Client: What surface does this nanobody cover, and what is the basis for judging its edits? The target is a Prevotellaceae protein containing a lysidine-tRNA(Ile) synthetase C-terminal domain.

Target: MHIPETGTYVLSDNLKLKVETEECGDRYEPSRAADCACLDASDIKFPLTLRHIQPGDRFVPFGMTGTKLVSDYLTDRKKNIFEKRAQLVLTDAQQRILWLVGERTDNRFRITPHTQRALRLTLQ

Starting nanobody: QVQLVESGGGLVQAGGSLRLSCAASGSNSIPAAAGWYRQAPGKQRELVATIESDGSTDYADSVKGRFTISRDNAKNTVYLQMNSLKPEDTAVYYCRHFFPGRNSPLQYWGQGTQVTVSS

Computed backbone of the complex, before any changes:
């Protein structure tokens, strides 16, 4: 699935992905919801791509500095073969994994004090 | 529930110094990053100084050489030492903390502390 711009995208009858940008400077930030992710948007270019994982997919899990195979990450999280086959990733125009959807963001795109614009991703 | 409490603001004459403090309560975690921001009347909030978990700091050009951000992990407190203060530094100063989260940092703001620099 191609995501050419901000908007709300229907993934199934009862699942949507909301993609929006926001300025970083709000007074309050909410909790650690697994179905929500915020990324620094300064180096992210549309269109984005939503796809299933592929052999050899790698990312830098949020909070870590080294790359890791997505398959190994999911094995460490005790995911079975059916859960791995169903796993979605969101990629940018350069095919970099931004978000292991509903699981973990890539640390390369983390929010920092210098972040001016953020990409907010919400599963609904 | 994390709460940030700023202190150390007030009225000071130009050329003077103030030290702002931002103490975090309600968390056993040390913030991964912190920053100070300010907003003068009629202006947008601007970034003043940042400190990362590795100790790296960065400053707005307008405050370089005069302001120093630091932190004391044992007290879970972030400081802004402000020297050689100018009337242009008059603003409400806000601290912001970034704690580890699942998919993004947990972000918290303080309520702000007024700094007024008279000529």
């Amino acid at each position: 699935m191609h995501i050419p711009e901000t908007g709300t995208y229907v993934l199934s009858d009862n699942l949507k992905l909301k993609v929006e940008t926001e300025e970083c400077g709000d007074r309050y930030e909410p909790s650690r919801a697994a179905d929500c992710a915020c990324l620094d948007a300064s180096d992210i270019k549309f269109p984005l791509t939503l796809r299933h994982i592929q052999p050899g997919d790698r990312f830098v899990p949020f909070g870590m500095t080294g790359t890791k195979l997505v398959s190994d990450y999911l094995t460490d999280r005790k995911k079975n073969i059916f859960e791995k086959r169903a796993q979605l990733v969101l990629t940018d125009a350069q095919q970099r994994i931004l978000w292991l959807v509903g699981e973990r963001t890539d640390n390369r795109f983390r929010i920092t004090p210098h972040t001016q614009r953020a990409l907010r991703l919400t599963l609904q | 529930q994390v709460q940030l409490v700023e202190s150390g603001g007030g009225l000071v004459q130009a050329g003077g110094s103030l030290r702002l403090s931002c103490a975090a309560s309600g968390s056993n975690s040390i913030p991964a990053a912190a920053g100070w921001y300010r907003q003068a009347p009629g202006k947008q909030r601007e970034l003043v100084a940042t400190i990362e978990s590795d100790g790296s700091t960065d400053y707005a050009d307008s405050v370089k050489g005069r302001f120093t951000i630091s932190r004391d992990n044992a007290k879970n407190t972030v400081y802004l030492q402000m020297n050689s203060l100018k009337p242009e530094d008059t603003a409400v100063y806000y601290c912001r903390h970034f704690f580890p989260g699942r998919n993004s940092p947990l972000q918290y703001w303080g309520q702000g502390t007024q700094v007024t620099v008279s000529s």

Consultant: It covers short stretches of strand and the surrounding loops. The binder's CDR3 lies against target Cys36 to Cys38 and Glu103 to Thr105, while its other loops and framework meet target Pro113 and His114. Every structure and effect here is a computed prediction, not a measurement. Numbering is sequential along each chain, with no antibody scheme.

Client: What happens with Asp58 to Ser and Gln107 to Leu in the binder?

Consultant: This design is predicted to bind far better and becomes the current lead. In CDR3, Gln107 only grazes the target, whereas Leu107 packs against target Pro30, a suitable nonpolar partner. In CDR2, Ser58 keeps the hydrogen bond to target His114 but loses the packing. Binder Glu52 also gains a salt bridge with target Arg110. Neither edit can take the credit alone.

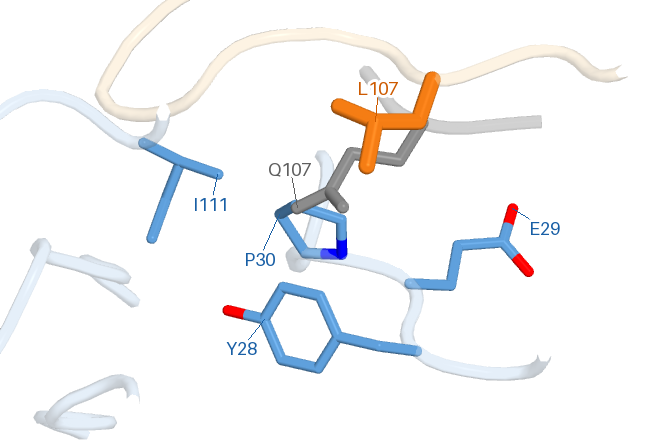
Gln107 to Leu near target Glu29, Pro30 and Ile111, with the old side chain gray, the new one orange and target residues blue. Dashes in these pictures mark polar contacts in a single prediction; a bond that most other predictions lack is treated as absent in the text.

Client: And Arg102 to Lys with Leu106 to Pro, both in CDR3?

Consultant: Predicted binding is far worse, with no reliable pose. In the current lead, Arg102 touches target Ala34 and hydrogen-bonds to the backbone of target Glu103, while Leu106 rests on target Arg32. Lysine may not reproduce arginine's bonding, or proline may distort the loop.

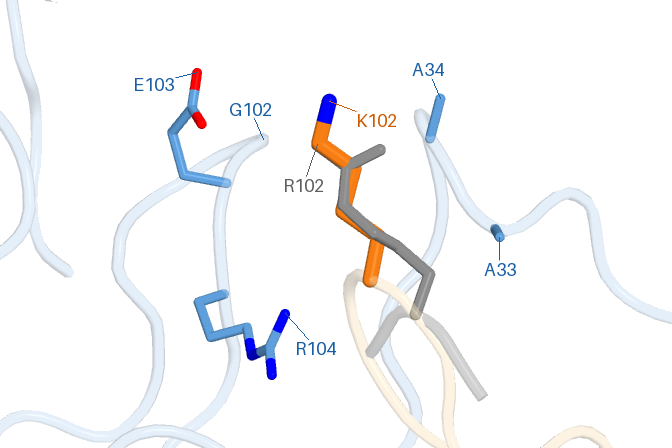
Arg102 to Lys beside target Ala34, Glu103 and Arg104.

Client: How about Arg96 to Ile?

Consultant: It is predicted to bind far worse and cannot be placed with confidence. Arg96, at the base of CDR3, only brushes target Gly25, Asp26 and Tyr28, so its contacts do not explain such a large loss.

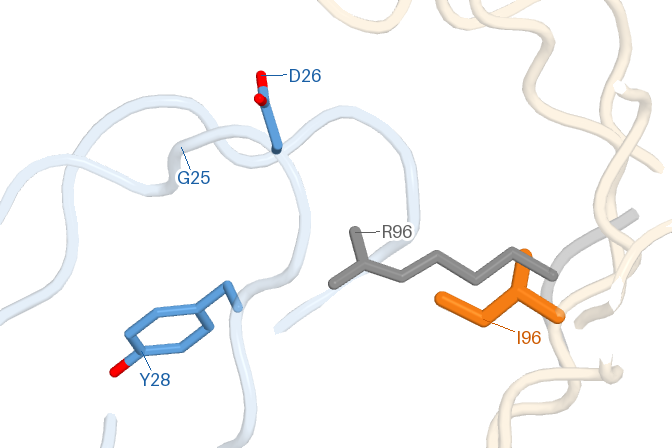
Arg96 to Ile near target Gly25, Asp26 and Tyr28.

Client: What do Thr50 to Leu and Ser104 to Asn do?

Consultant: The pair is predicted to bind far worse. In CDR3, Ser104 hydrogen-bonds to the backbone of target Cys38; asparagine keeps that bond and adds others to target Ser31 and Cys36. In CDR2, Leu50 reaches target His114 as well as Pro113. However, binder Leu47, Ser58 and Phe98 lose contacts along that target loop, so the larger side chains may shift the overall fit.

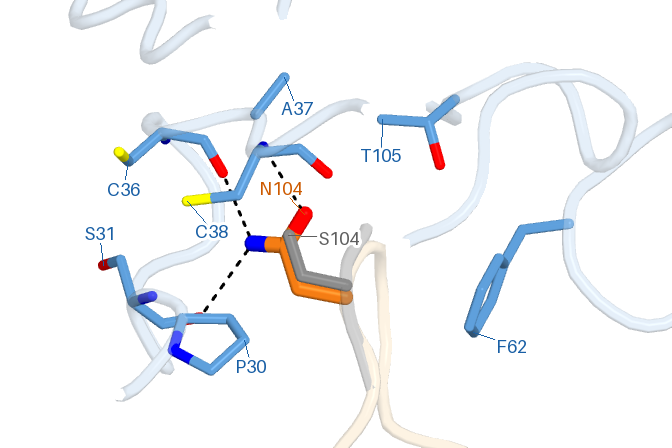
Ser104 to Asn among target Pro30, Ser31, Cys36 and Cys38.

Client: What about Ala33 to Trp, in CDR1?

Consultant: The prediction is far worse binding, without a trustworthy pose. Ala33 sits against target Pro113, where there is probably no room for a bulky indole ring.

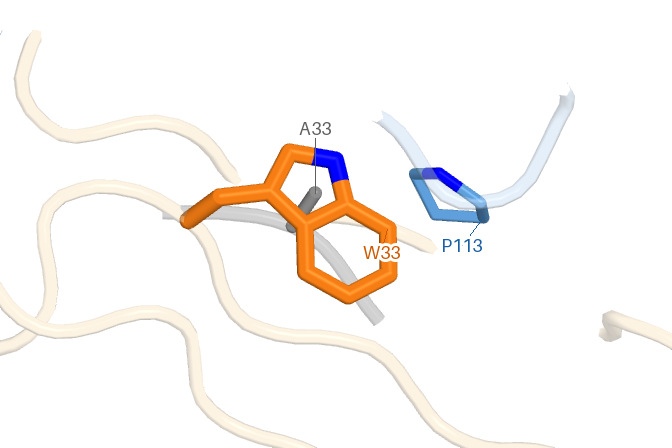
Ala33 to Trp beside target Pro113.

Client: And Leu106 to Ile?

Consultant: This is predicted to bind better and joins the current lead. Both isomers lie against target Arg32, whose side chain has a nonpolar stretch suited to them. The contact is unchanged, so it does not account for the gain.

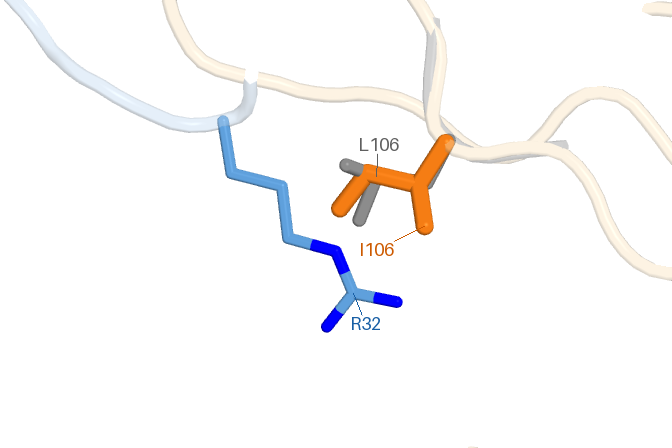
Leu106 to Ile beside target Arg32.

Client: What comes of Ala32 to Leu with Ala34 to Val, in the binder's CDR1?

Consultant: The design is predicted to bind better, and both edits carry forward. Ala32 has no stable partner, but leucine reaches the ring of target Phe62, a natural hydrophobic match. Val34, like the alanine, hardly meets target Pro113. Binder Arg96 and Trp109 also gain contacts with target Asp26. The new packing plausibly helps, though the edits' effects cannot be separated.

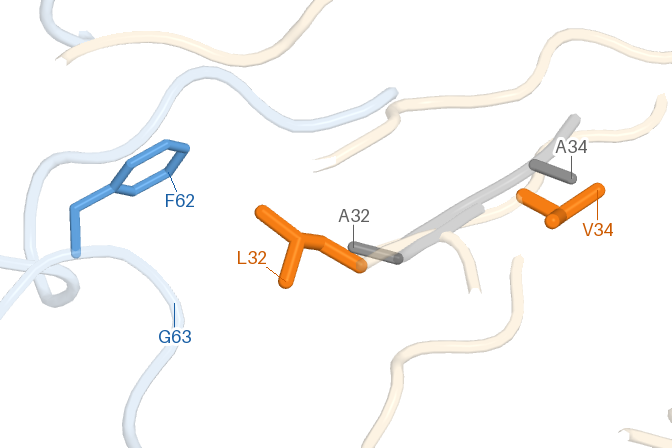
Ala32 to Leu and Ala34 to Val, with target Phe62 and Gly63.

Client: How does Ser58 to Arg fare?

Consultant: Predicted binding is about the same, so serine stays. Arginine trades the hydrogen bond to target His114 for packing, while binder Thr50 picks up a bond to that histidine. These changes may cancel out.

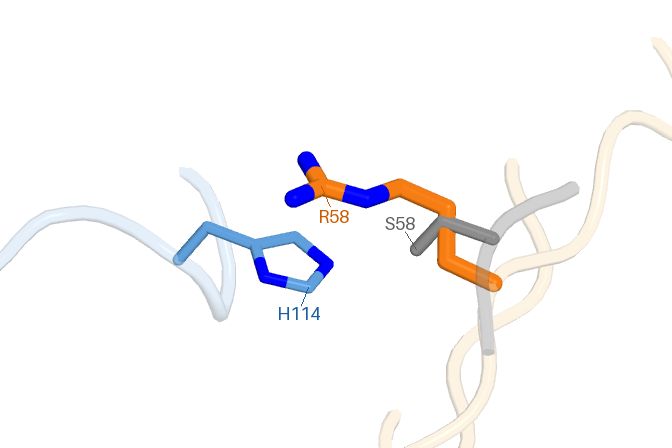
Ser58 to Arg beside target His114.

Client: And Ser104 to Leu?

Consultant: It is predicted to bind far worse, and no dependable pose emerges. Leucine lacks the hydroxyl that bonds to the backbone of target Cys38 and is much larger. Crowding would also fit the earlier design with asparagine here.

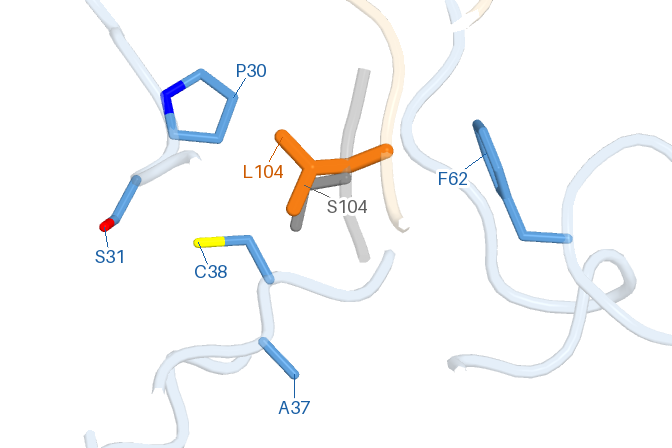
Ser104 to Leu near target Pro30, Ala37 and Cys38.

Client: What about its neighbour, Pro105 to Leu?

Consultant: That is predicted to bind far worse. Either residue packs against target Phe62 and Ile111, but with leucine, binder Arg96 and Arg102 lose contacts. Proline's rigid ring may hold CDR3 in a shape that serves those other positions.

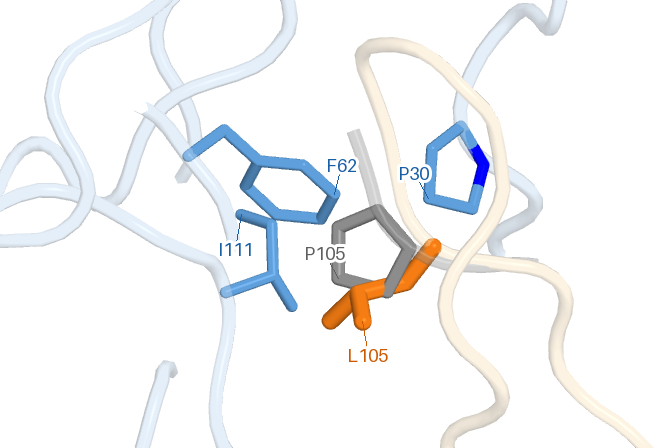
Pro105 to Leu near target Pro30, Phe62 and Ile111.

Client: What does Thr50 to Val do?

Consultant: Predicted binding is essentially unchanged, and threonine remains. These similarly shaped side chains both rest on target Pro113 and His114, suggesting that the hydroxyl matters little.

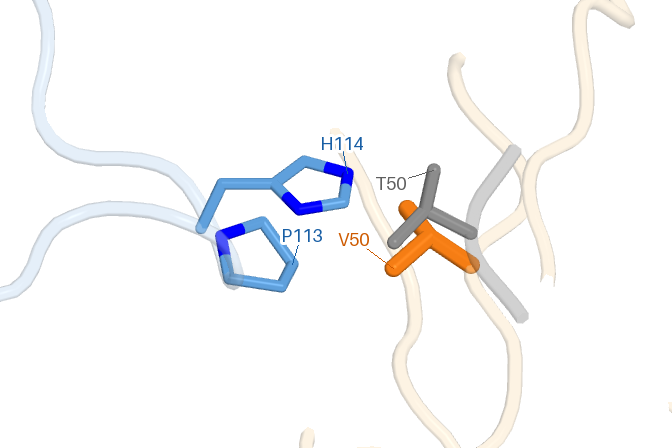
Thr50 to Val beside target Pro113 and His114.

Client: And Phe98 to Pro with Arg102 to Gly?

Consultant: Together they are predicted to bind far worse, leaving the pose uncertain. In the current lead's CDR3, Phe98 covers target Ile111, Thr112 and Pro113, and Arg102 forms a salt bridge with target Glu103. The edits remove both the aromatic ring and the charge, and either could also disturb the backbone.

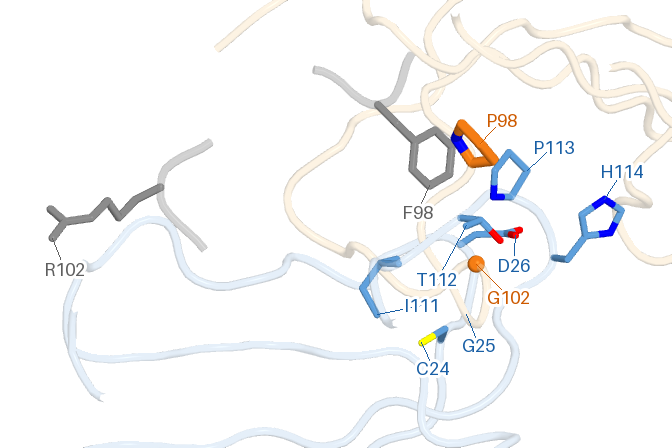
Phe98 to Pro and Arg102 to Gly, laid onto the earlier design's pose, with target Asp26, Ile111 and Pro113.

Client: How about Gly35 to Ser with Ser104 to Thr?

Consultant: Far worse binding is predicted. Thr104 touches target Pro30 but loses the bond to target Cys38, while Ser35 in CDR1 presses on target Pro113, which glycine only skims. Binder Leu32 leaves target Phe62, and binder Glu52 loses its salt bridge. Added bulk at either site could be responsible.

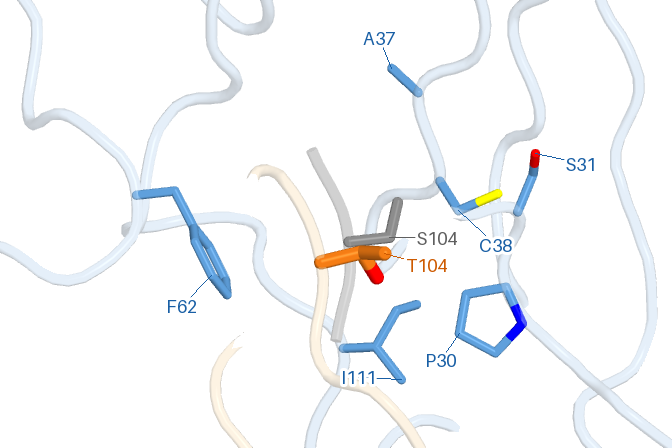
Ser104 to Thr near target Pro30, Ser31 and Cys38.

Client: What follows from Arg102 to Tyr and Asn103 to Arg?

Consultant: This design is predicted to bind far worse. Asn103 in CDR3 hydrogen-bonds to target Trp99 and to the backbone of target Ala34, Cys36 and Thr105. Arginine loses that network and brings positive charge close to target Arg77. Tyr102 bonds to target Arg77 but gives up the salt bridge with target Glu103. Both edits could contribute.

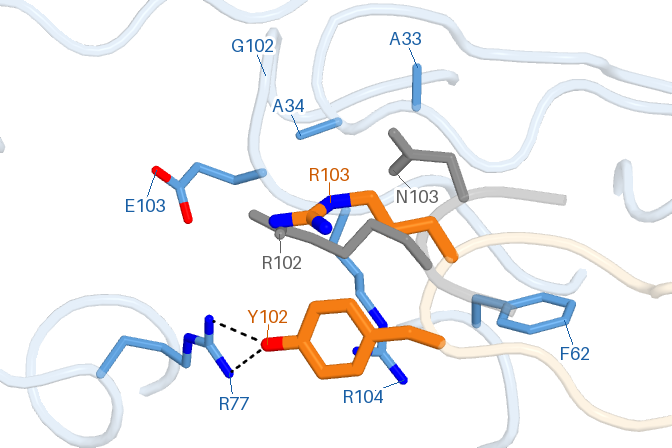
Arg102 to Tyr and Asn103 to Arg near target Ala34, Arg77 and Glu103.

Client: And Asn103 to Ile with Leu107 to Ile?

Consultant: Binding is predicted to be far worse. Ile107 keeps the contact with target Pro30. Ile103 still packs, and its backbone still bonds to target Thr105, but its side chain cannot make asparagine's hydrogen bonds. That seems the likelier cause, although it is not isolated.

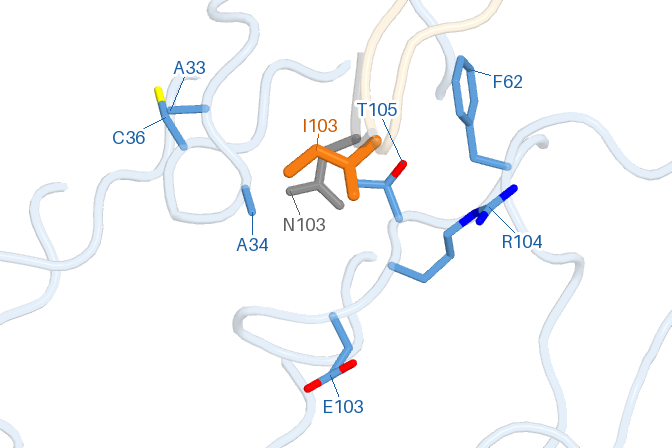
Asn103 to Ile among target Ala34, Cys36 and Thr105.

Client: What about Gly101 to Glu with Asn103 to Asp?

Consultant: The pair is predicted to bind far worse. Asp103 gains a salt bridge with target Arg104 but loses the bonds to target Ala34, Cys36 and Trp99. Unlike asparagine's amide, its carboxylate cannot donate hydrogen bonds to backbone carbonyls. Binder position 101 makes little contact either way, though losing glycine might strain CDR3.

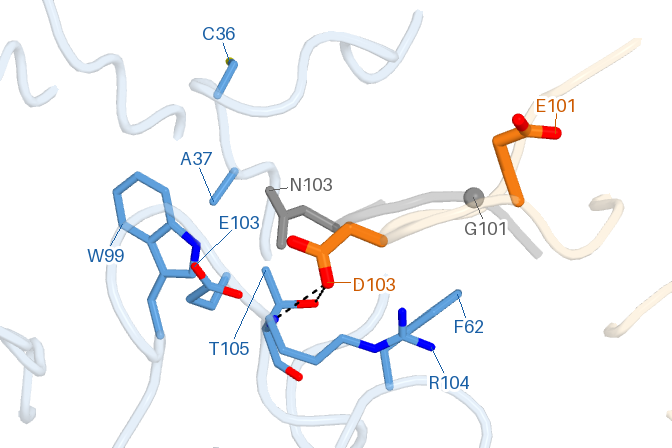
Gly101 to Glu and Asn103 to Asp near target Trp99, Arg104 and Thr105.

Client: How does Leu107 to Arg compare?

Consultant: It is predicted to bind far worse than the current lead. Arginine leaves target Pro30 for target Gly25 and Ile111, and approaches the like charge of target Arg120. Binder Leu32 and Arg45 also lose contacts. Lost packing and repulsion probably outweigh the new interactions.

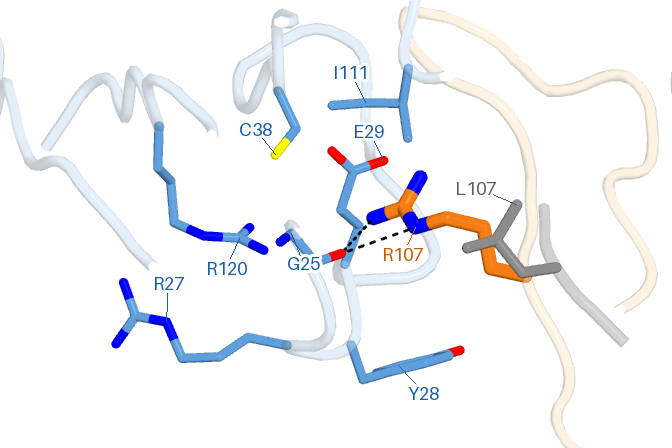
Leu107 to Arg near target Gly25, Ile111 and Arg120.

Client: And Gly35 to Thr with Arg102 to Asn?

Consultant: Predicted binding is far worse. Asn102 keeps the backbone bond to target Arg104 but loses arginine's contacts with target Ala34, Gly102 and Glu103. A short, neutral side chain may serve poorly here. Thr35, like glycine, scarcely reaches target Pro113, but could still affect the binder's own packing.

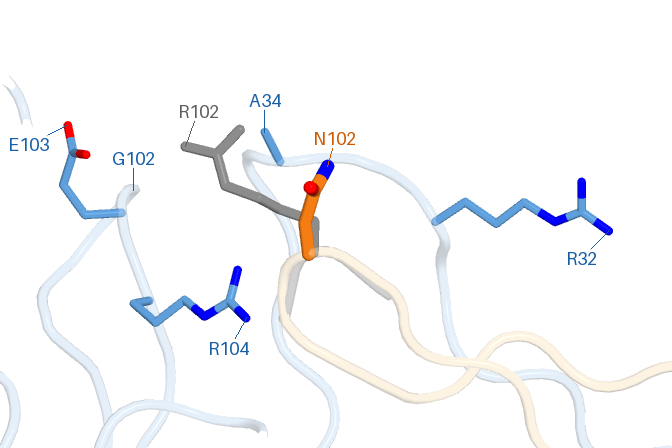
Arg102 to Asn near target Ala34, Glu103 and Arg104.

Client: Which design is best overall?

Consultant: The current lead, carrying Ala32 to Leu, Ala34 to Val, Asp58 to Ser, Leu106 to Ile and Gln107 to Leu. It is predicted to bind far better than the start, with a confidently modelled interface.

Final nanobody: QVQLVESGGGLVQAGGSLRLSCAASGSNSIPLAVGWYRQAPGKQRELVATIESDGSTSYADSVKGRFTISRDNAKNTVYLQMNSLKPEDTAVYYCRHFFPGRNSPILYWGQGTQVTVSS

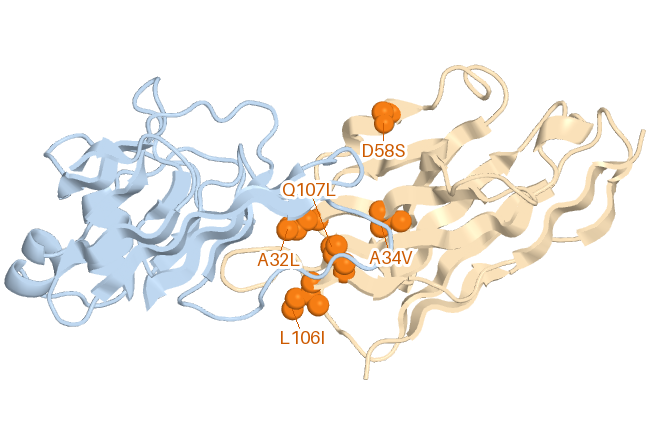
The whole final complex, with the target pale blue, the binder pale orange and side chains that differ from the start as orange spheres.

Client: So what does this target want from a binder?

Consultant: The predictions favor a CDR3 that hydrogen-bonds to the target's backbone through a long, positive Arg102, an amide at Asn103 and a small Ser104, followed by a rigid Pro105. The evidence for Arg102 and Asn103 comes only from paired edits.

Around that core, they favor nonpolar packing: Leu32 on target Phe62, Ile106 on target Arg32, Leu107 on target Pro30, and Phe98 with a small Ala33 on target Pro113. They also favor keeping binder Arg96, while position 50 accepts threonine or valine, and 58 serine or arginine.

They argue against bulk at binder positions 33 and 104, positive charge at 107, and trading the core's backbone hydrogen bonds for new contacts.